Changing a minibinder against photosynthetic protein synthase I

A phenylalanine sits in a proline-containing loop of our target, photosynthetic protein synthase I from Pseudoalteromonas, and several side chains of a 74-residue minibinder gather around it. What does this surface want from a partner? All structures and binding effects here are computed rather than measured, so they may be mistaken.

Target sequence: MKKWLIFALVALVSCSKQQPLSEHTLHYKTAKQLNAFELYDQNQNVTNNEDLQGNWTFVFLGYTSCPDICPMTLAKLSNVYEQLKSEYPVNVWFISVDPKRDDAQKRKVYIDYFNSQFKGLSNRHADLFPLVRNMGLIYAINNSDEPEYYVDHSASVALINPQGNLSAIFKAKFLPGEVPLVDADLIVRDFKLIASEHTN

Starting binder: MLPLTELDKKVLEVFREMLKNYPIDVEEDIDIDHLIDFVREQFYARNLDAEPEKGMAERLKEYFEVILQEYYEQ

Each candidate changes the binder and is compared with the parent sequence, the best design up to that point.

1. D25V: good idea or bad idea for binding? Prediction: neither, really; binding holds about steady. Asp25, in a binder loop, lies against the target's Arg133 and forms a salt bridge with it. Valine has no charge and finds no lasting partner, so this bridge seems dispensable on its own. The parent sequence stays.

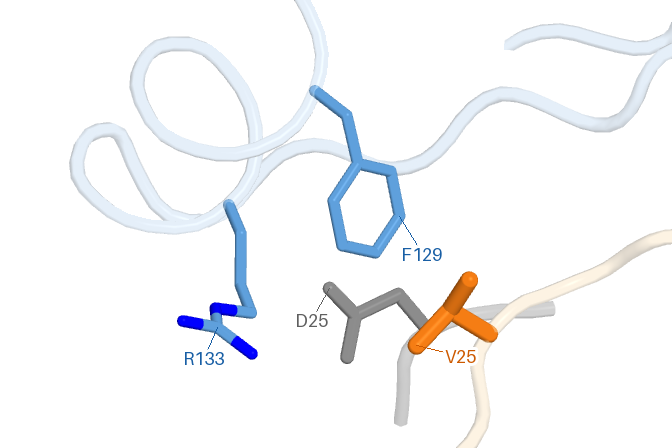
D25V beside the target's Phe129 and Arg133, with the old side chain gray, the new one orange and target residues blue. The close-ups each come from a single predicted structure, whose polar contacts are dashed; a bond that most other predictions lack is treated as absent in the text.

2. Is complex formation favoured or disfavoured by E28D? Prediction: neither; it is essentially unaffected. This binder loop position keeps its charge and has no stable target contact with either side chain. The binder's Asp25 lets go of the target's Arg133, again at no evident cost. The change is not retained.

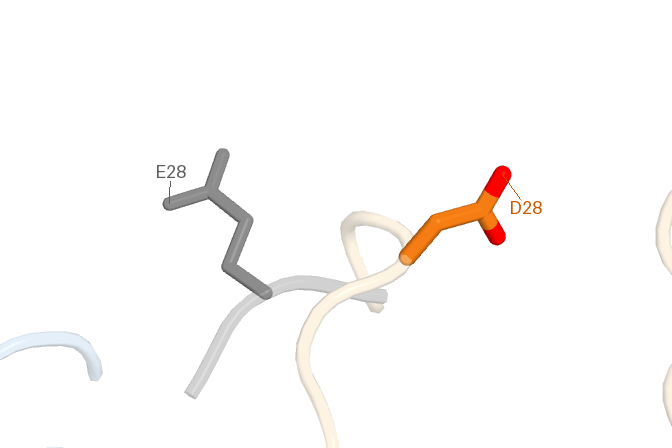
E28D with the old binder laid onto the new pose, and no target residue near enough to draw.

3. Should we prioritize R46L when choosing binders to make? Prediction: no; binding falls. Arg46, on the binder's second helix, rests against the target's Tyr150 and pairs with its Asp152. Leucine, shorter and neutral, holds neither. Losing the charge pair is a plausible cause, and we keep arginine.

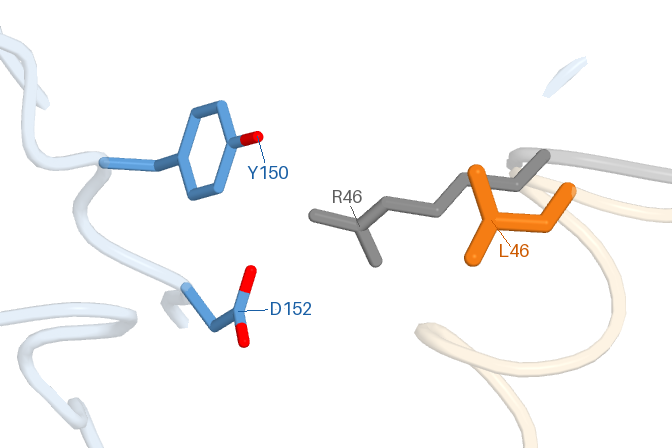
R46L with the target's Tyr150 and Asp152.

4. Would you keep the E51G variant or drop it? Prediction: either way; binding hardly shifts. The binder's loop residue Glu51 leans on the target's Pro176, which glycine only grazes. That contact apparently contributes little, and the parent sequence stands.

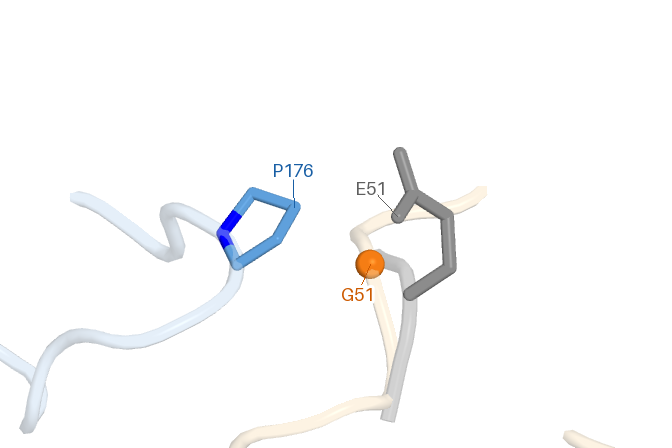
E51G next to the target's Pro176.

5. What does D29H do to binding strength? Prediction: it is largely unaffected. Asp29, in a binder loop, just brushes the target's Lys32, and histidine settles on nothing. There seems to be little to lose here, and nothing is carried forward.

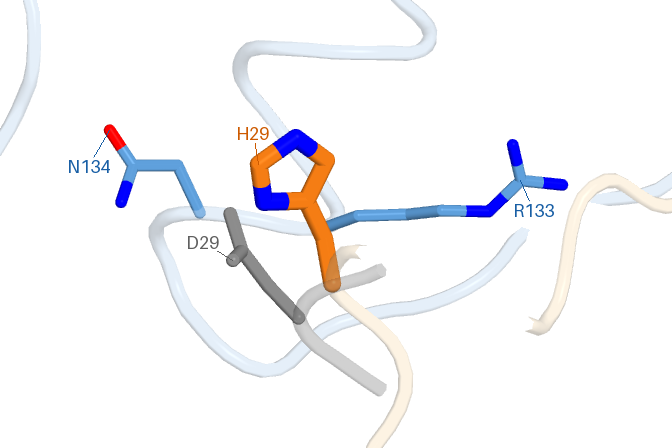
D29H near the target's Arg133 and Asn134.

6. Would the E41N variant lose its grip on the target? Prediction: yes, its grip loosens greatly. Glu41, on the binder's second helix, lies against the target's Ala155, Phe174 and Pro180, and hydrogen-bonds to Ser156 and the Ala155 backbone. Asparagine retains only the Phe174 contact. A short polar group probably suits this partly nonpolar site poorly, though lost packing and lost hydrogen bonds are confounded here. Glutamate stays.

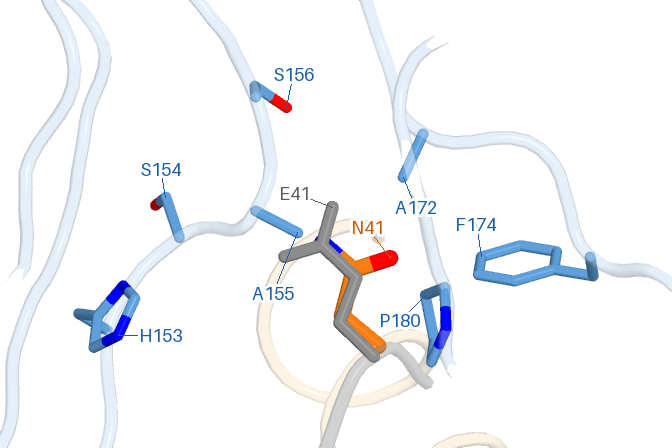
E41N among target residues including Ala155, Ser156, Phe174 and Pro180.

7. Is R40N a good or a bad idea? Prediction: neither; binding is about the same. Arginine and asparagine at this position on the binder's second helix both touch the target's Phe174, so neither length nor positive charge appears necessary. The parent sequence is unchanged.

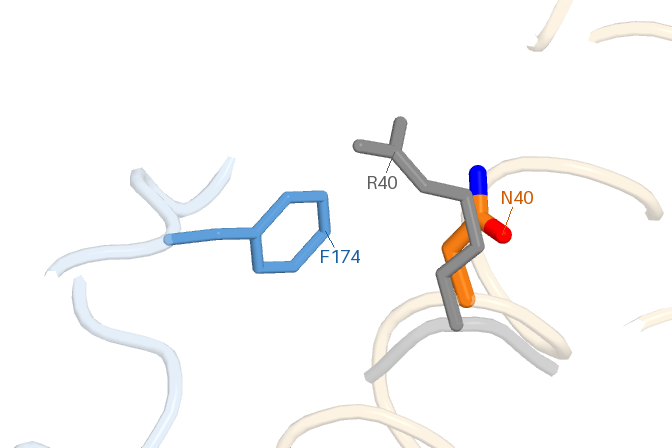
R40N against the target's Phe174.

8. Do F38L, Q42N and R46I together favour complex formation? Prediction: they strongly disfavour it. On the binder's second helix, Phe38 nestles against the target's Ile138, Tyr139, Asp152 and His153. The binder's Gln42 touches Asp152 and hydrogen-bonds to the His153 backbone, while its Arg46 pairs with Asp152. The candidate has no reliable modelled placement, so its new contacts cannot be read. Shrinking neighbouring anchors together may be too much, but no single change can be blamed. We discard the set.

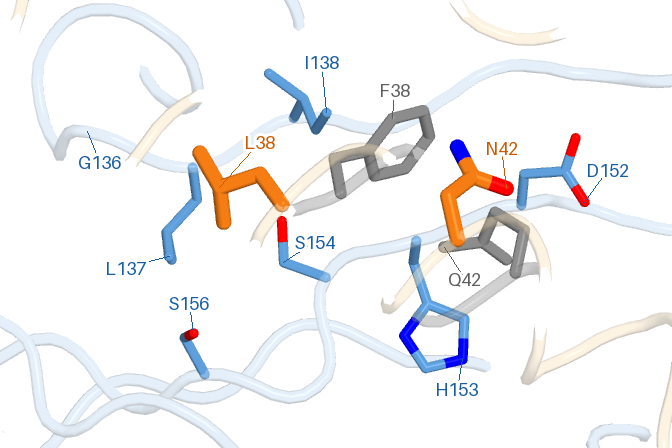
F38L and Q42N with target residues including Ile138, Asp152 and His153.

9. Does Q42L deserve priority? Prediction: not particularly; binding is much the same. Leucine on the binder's second helix still rests on the target's Asp152 but cannot make glutamine's hydrogen bond to the His153 backbone. A similarly sized side chain seems to suffice. Glutamine remains.

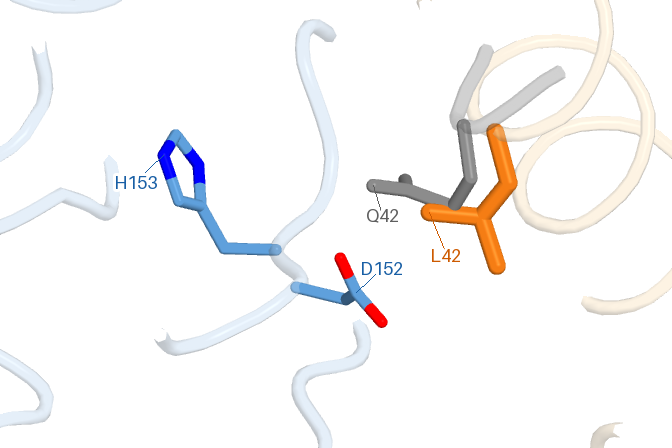
Q42L with the target's Asp152 and His153.

10. Do we keep E41V or drop it? Prediction: either would do; binding barely moves. Valine gives up glutamate's hydrogen bonds but preserves the contacts with the target's Ala155, Phe174 and Pro180. The binder's Asp37 picks up the target's Ser156, but it also does so with E41N, so that cannot explain the difference. Packing probably matters more here than hydrogen bonding. The parent sequence stays.

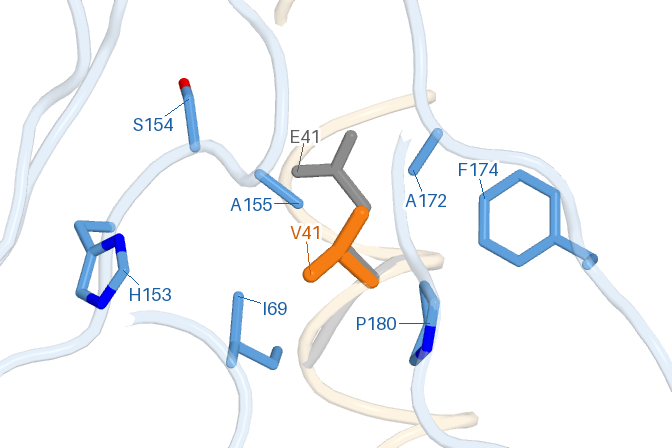
E41V among target residues including Ala155, Phe174 and Pro180.

11. How do D25V, Q42L and R46L together affect binding strength? Prediction: it decreases sharply. Nonpolar side chains replace the binder's polar links to the target's Arg133, His153 and Asp152, and no trustworthy binding pose emerges. Singly, only R46L carries a clear predicted cost, so links that are dispensable alone may be backing one another up. None of these changes is kept.

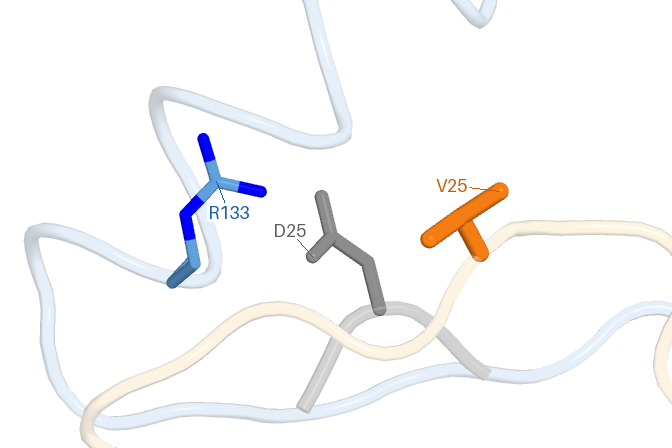
D25V near the target's Arg133, with the candidate laid onto the parent's pose.

12. Would H34L loosen the binder's grip? Prediction: no, the grip tightens. His34, on the binder's second helix, touches the target's Leu26 and Gly136 and hydrogen-bonds to Tyr28 and the Gly136 backbone. Leucine keeps only the packing. Elsewhere, the binder's Pro23 gains packing and a backbone hydrogen bond with the target's Ile141, and its Asp29 pairs with the target's Arg133. Leucine may suit this nonpolar patch better, or let the adjoining binder loop settle. This candidate becomes the parent sequence.

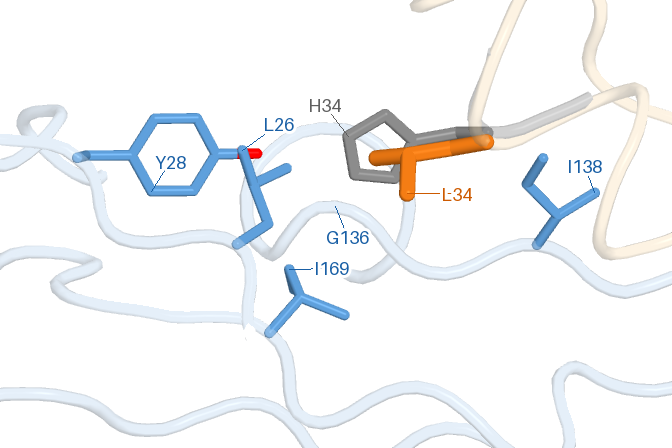
H34L with the target's Leu26, Tyr28, Gly136, Ile138 and Ile169.

13. Are Y22N, D37F and A45G a good idea together? Prediction: neither good nor bad; binding holds roughly level. In the binder's loop, Asn22 still touches the target's Ile141 and Asn142 but lacks tyrosine's hydrogen bond to Asn142. On the second helix, Phe37 trades a salt bridge with the target's Lys171 for packing on Lys171 and Phe174, while Gly45, like alanine, only skims the target. Gains and losses may cancel, and the set is left behind.

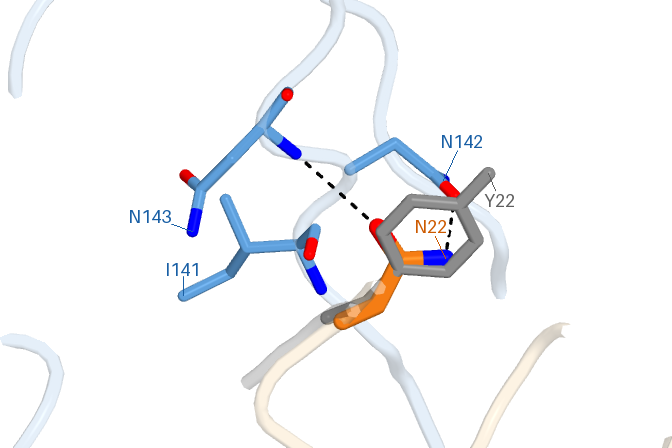
Y22N beside the target's Ile141, Asn142 and Asn143.

14. Is complex formation favoured or disfavoured by Q42Y? Prediction: heavily disfavoured. The binder's Gln42 fits against the target's Asp152 and His153, whereas the tyrosine candidate cannot be placed with confidence. Since leucine is tolerated without the hydrogen bond, the ring's bulk is the likelier problem. We keep glutamine.

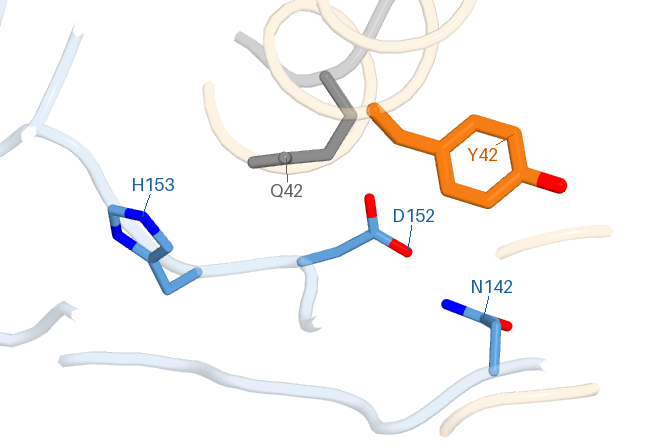
Q42Y with the target's Asn142, Asp152 and His153.

15. Should we prioritize the combination of M18K, P23E and I36V? Prediction: yes; binding rises. On the binder's first helix, Met18 scarcely reaches the target's Asp152, but lysine forms a salt bridge with it. In the loop, Glu23 preserves proline's packing and backbone hydrogen bond with the target's Ile141 and also reaches Phe129. Position 36, on the second helix, has no lasting target contact before or after. The new contacts could explain the gain, but no change is tested alone. All three enter the parent sequence.

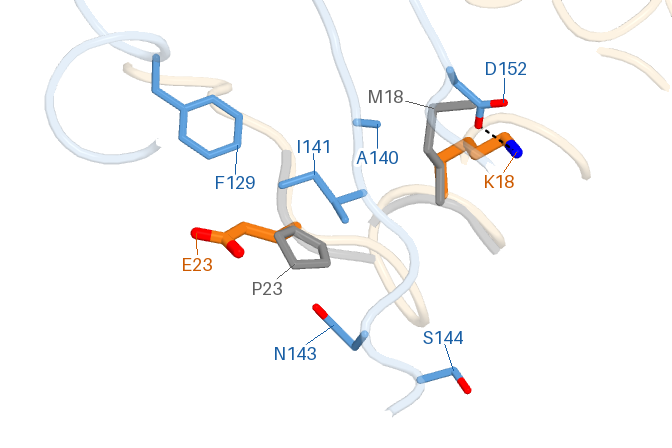
M18K and P23E with target residues including Phe129, Ile141 and Asp152.

16. Would you keep or drop a variant with D25N, E41Y and R46H? Prediction: drop it; binding suffers. The binder's Asn25 exchanges the salt bridge to the target's Arg133 for backbone hydrogen bonds at Leu137 and Tyr139. Its Tyr41 keeps glutamate's packing and reaches the target's Ile69, but loses the hydrogen bond to Ala155. Its His46 no longer engages the target's Asp152. That last loss echoes R46L, though the other changes may share the blame. The parent sequence stands.

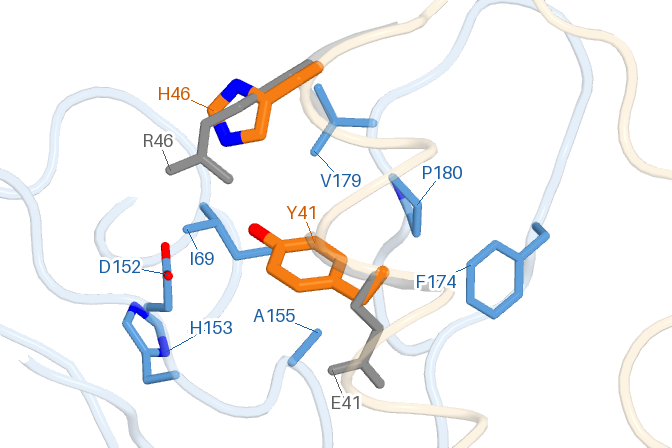
E41Y and R46H with target residues including Ile69, Asp152, Ala155 and Phe174.

17. What is the impact of N21Q on binding strength? Prediction: hardly any. Asn21, on the binder's first helix, makes a backbone-to-backbone hydrogen bond with the target's Asn143. With glutamine, only a glancing contact with the target's Asn142 is left, so the bond appears to add little. Asparagine stays.

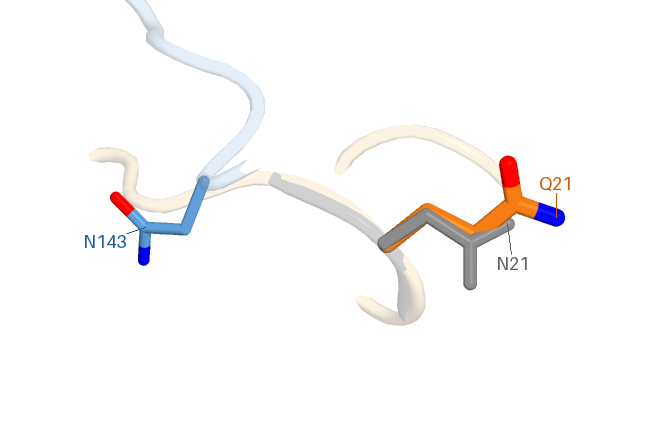
N21Q near the target's Asn143.

The best design is candidate 15, carrying M18K, P23E, H34L and I36V. It is predicted to bind far better than the starting binder, with a confidently modelled interface.

Final binder: MLPLTELDKKVLEVFREKLKNYEIDVEEDIDIDLLVDFVREQFYARNLDAEPEKGMAERLKEYFEVILQEYYEQ

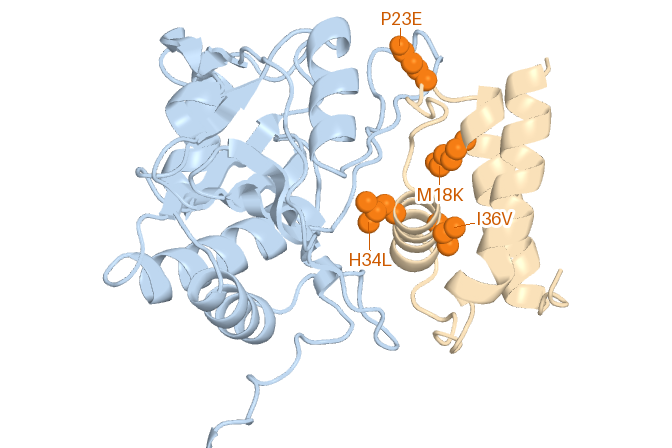
The final complex, with the target pale blue, the binder pale orange and side chains that differ from the start as orange spheres.

So what does this target want? The predictions favour a second helix that combines close packing with well-placed charge. Binder position 41 needs to cover the target's Ala155, Phe174 and Pro180, as glutamate and valine do. Position 34 prefers leucine to histidine beside the target's Gly136, and position 42 takes a medium-sized side chain, glutamine or leucine. The target's Asp152 appears to want positive partners: the binder's Arg46 and, on less direct evidence, its Lys18.

The binder's Phe38 lies centrally against the target's Ile138 and His153, although it is never changed alone. On the flanks, binder residues 22 to 25 follow the target around Phe129 and Ile141, while Tyr44, Leu48 and Pro52 cover the target's loop from Phe174 to Pro180. Binder positions 21, 25, 28, 29, 40 and 51 tolerate the single changes tried.

The predictions argue against asparagine at binder position 41, a bulky ring at 42, losing the arginine at 46, and stripping away several polar anchors at once.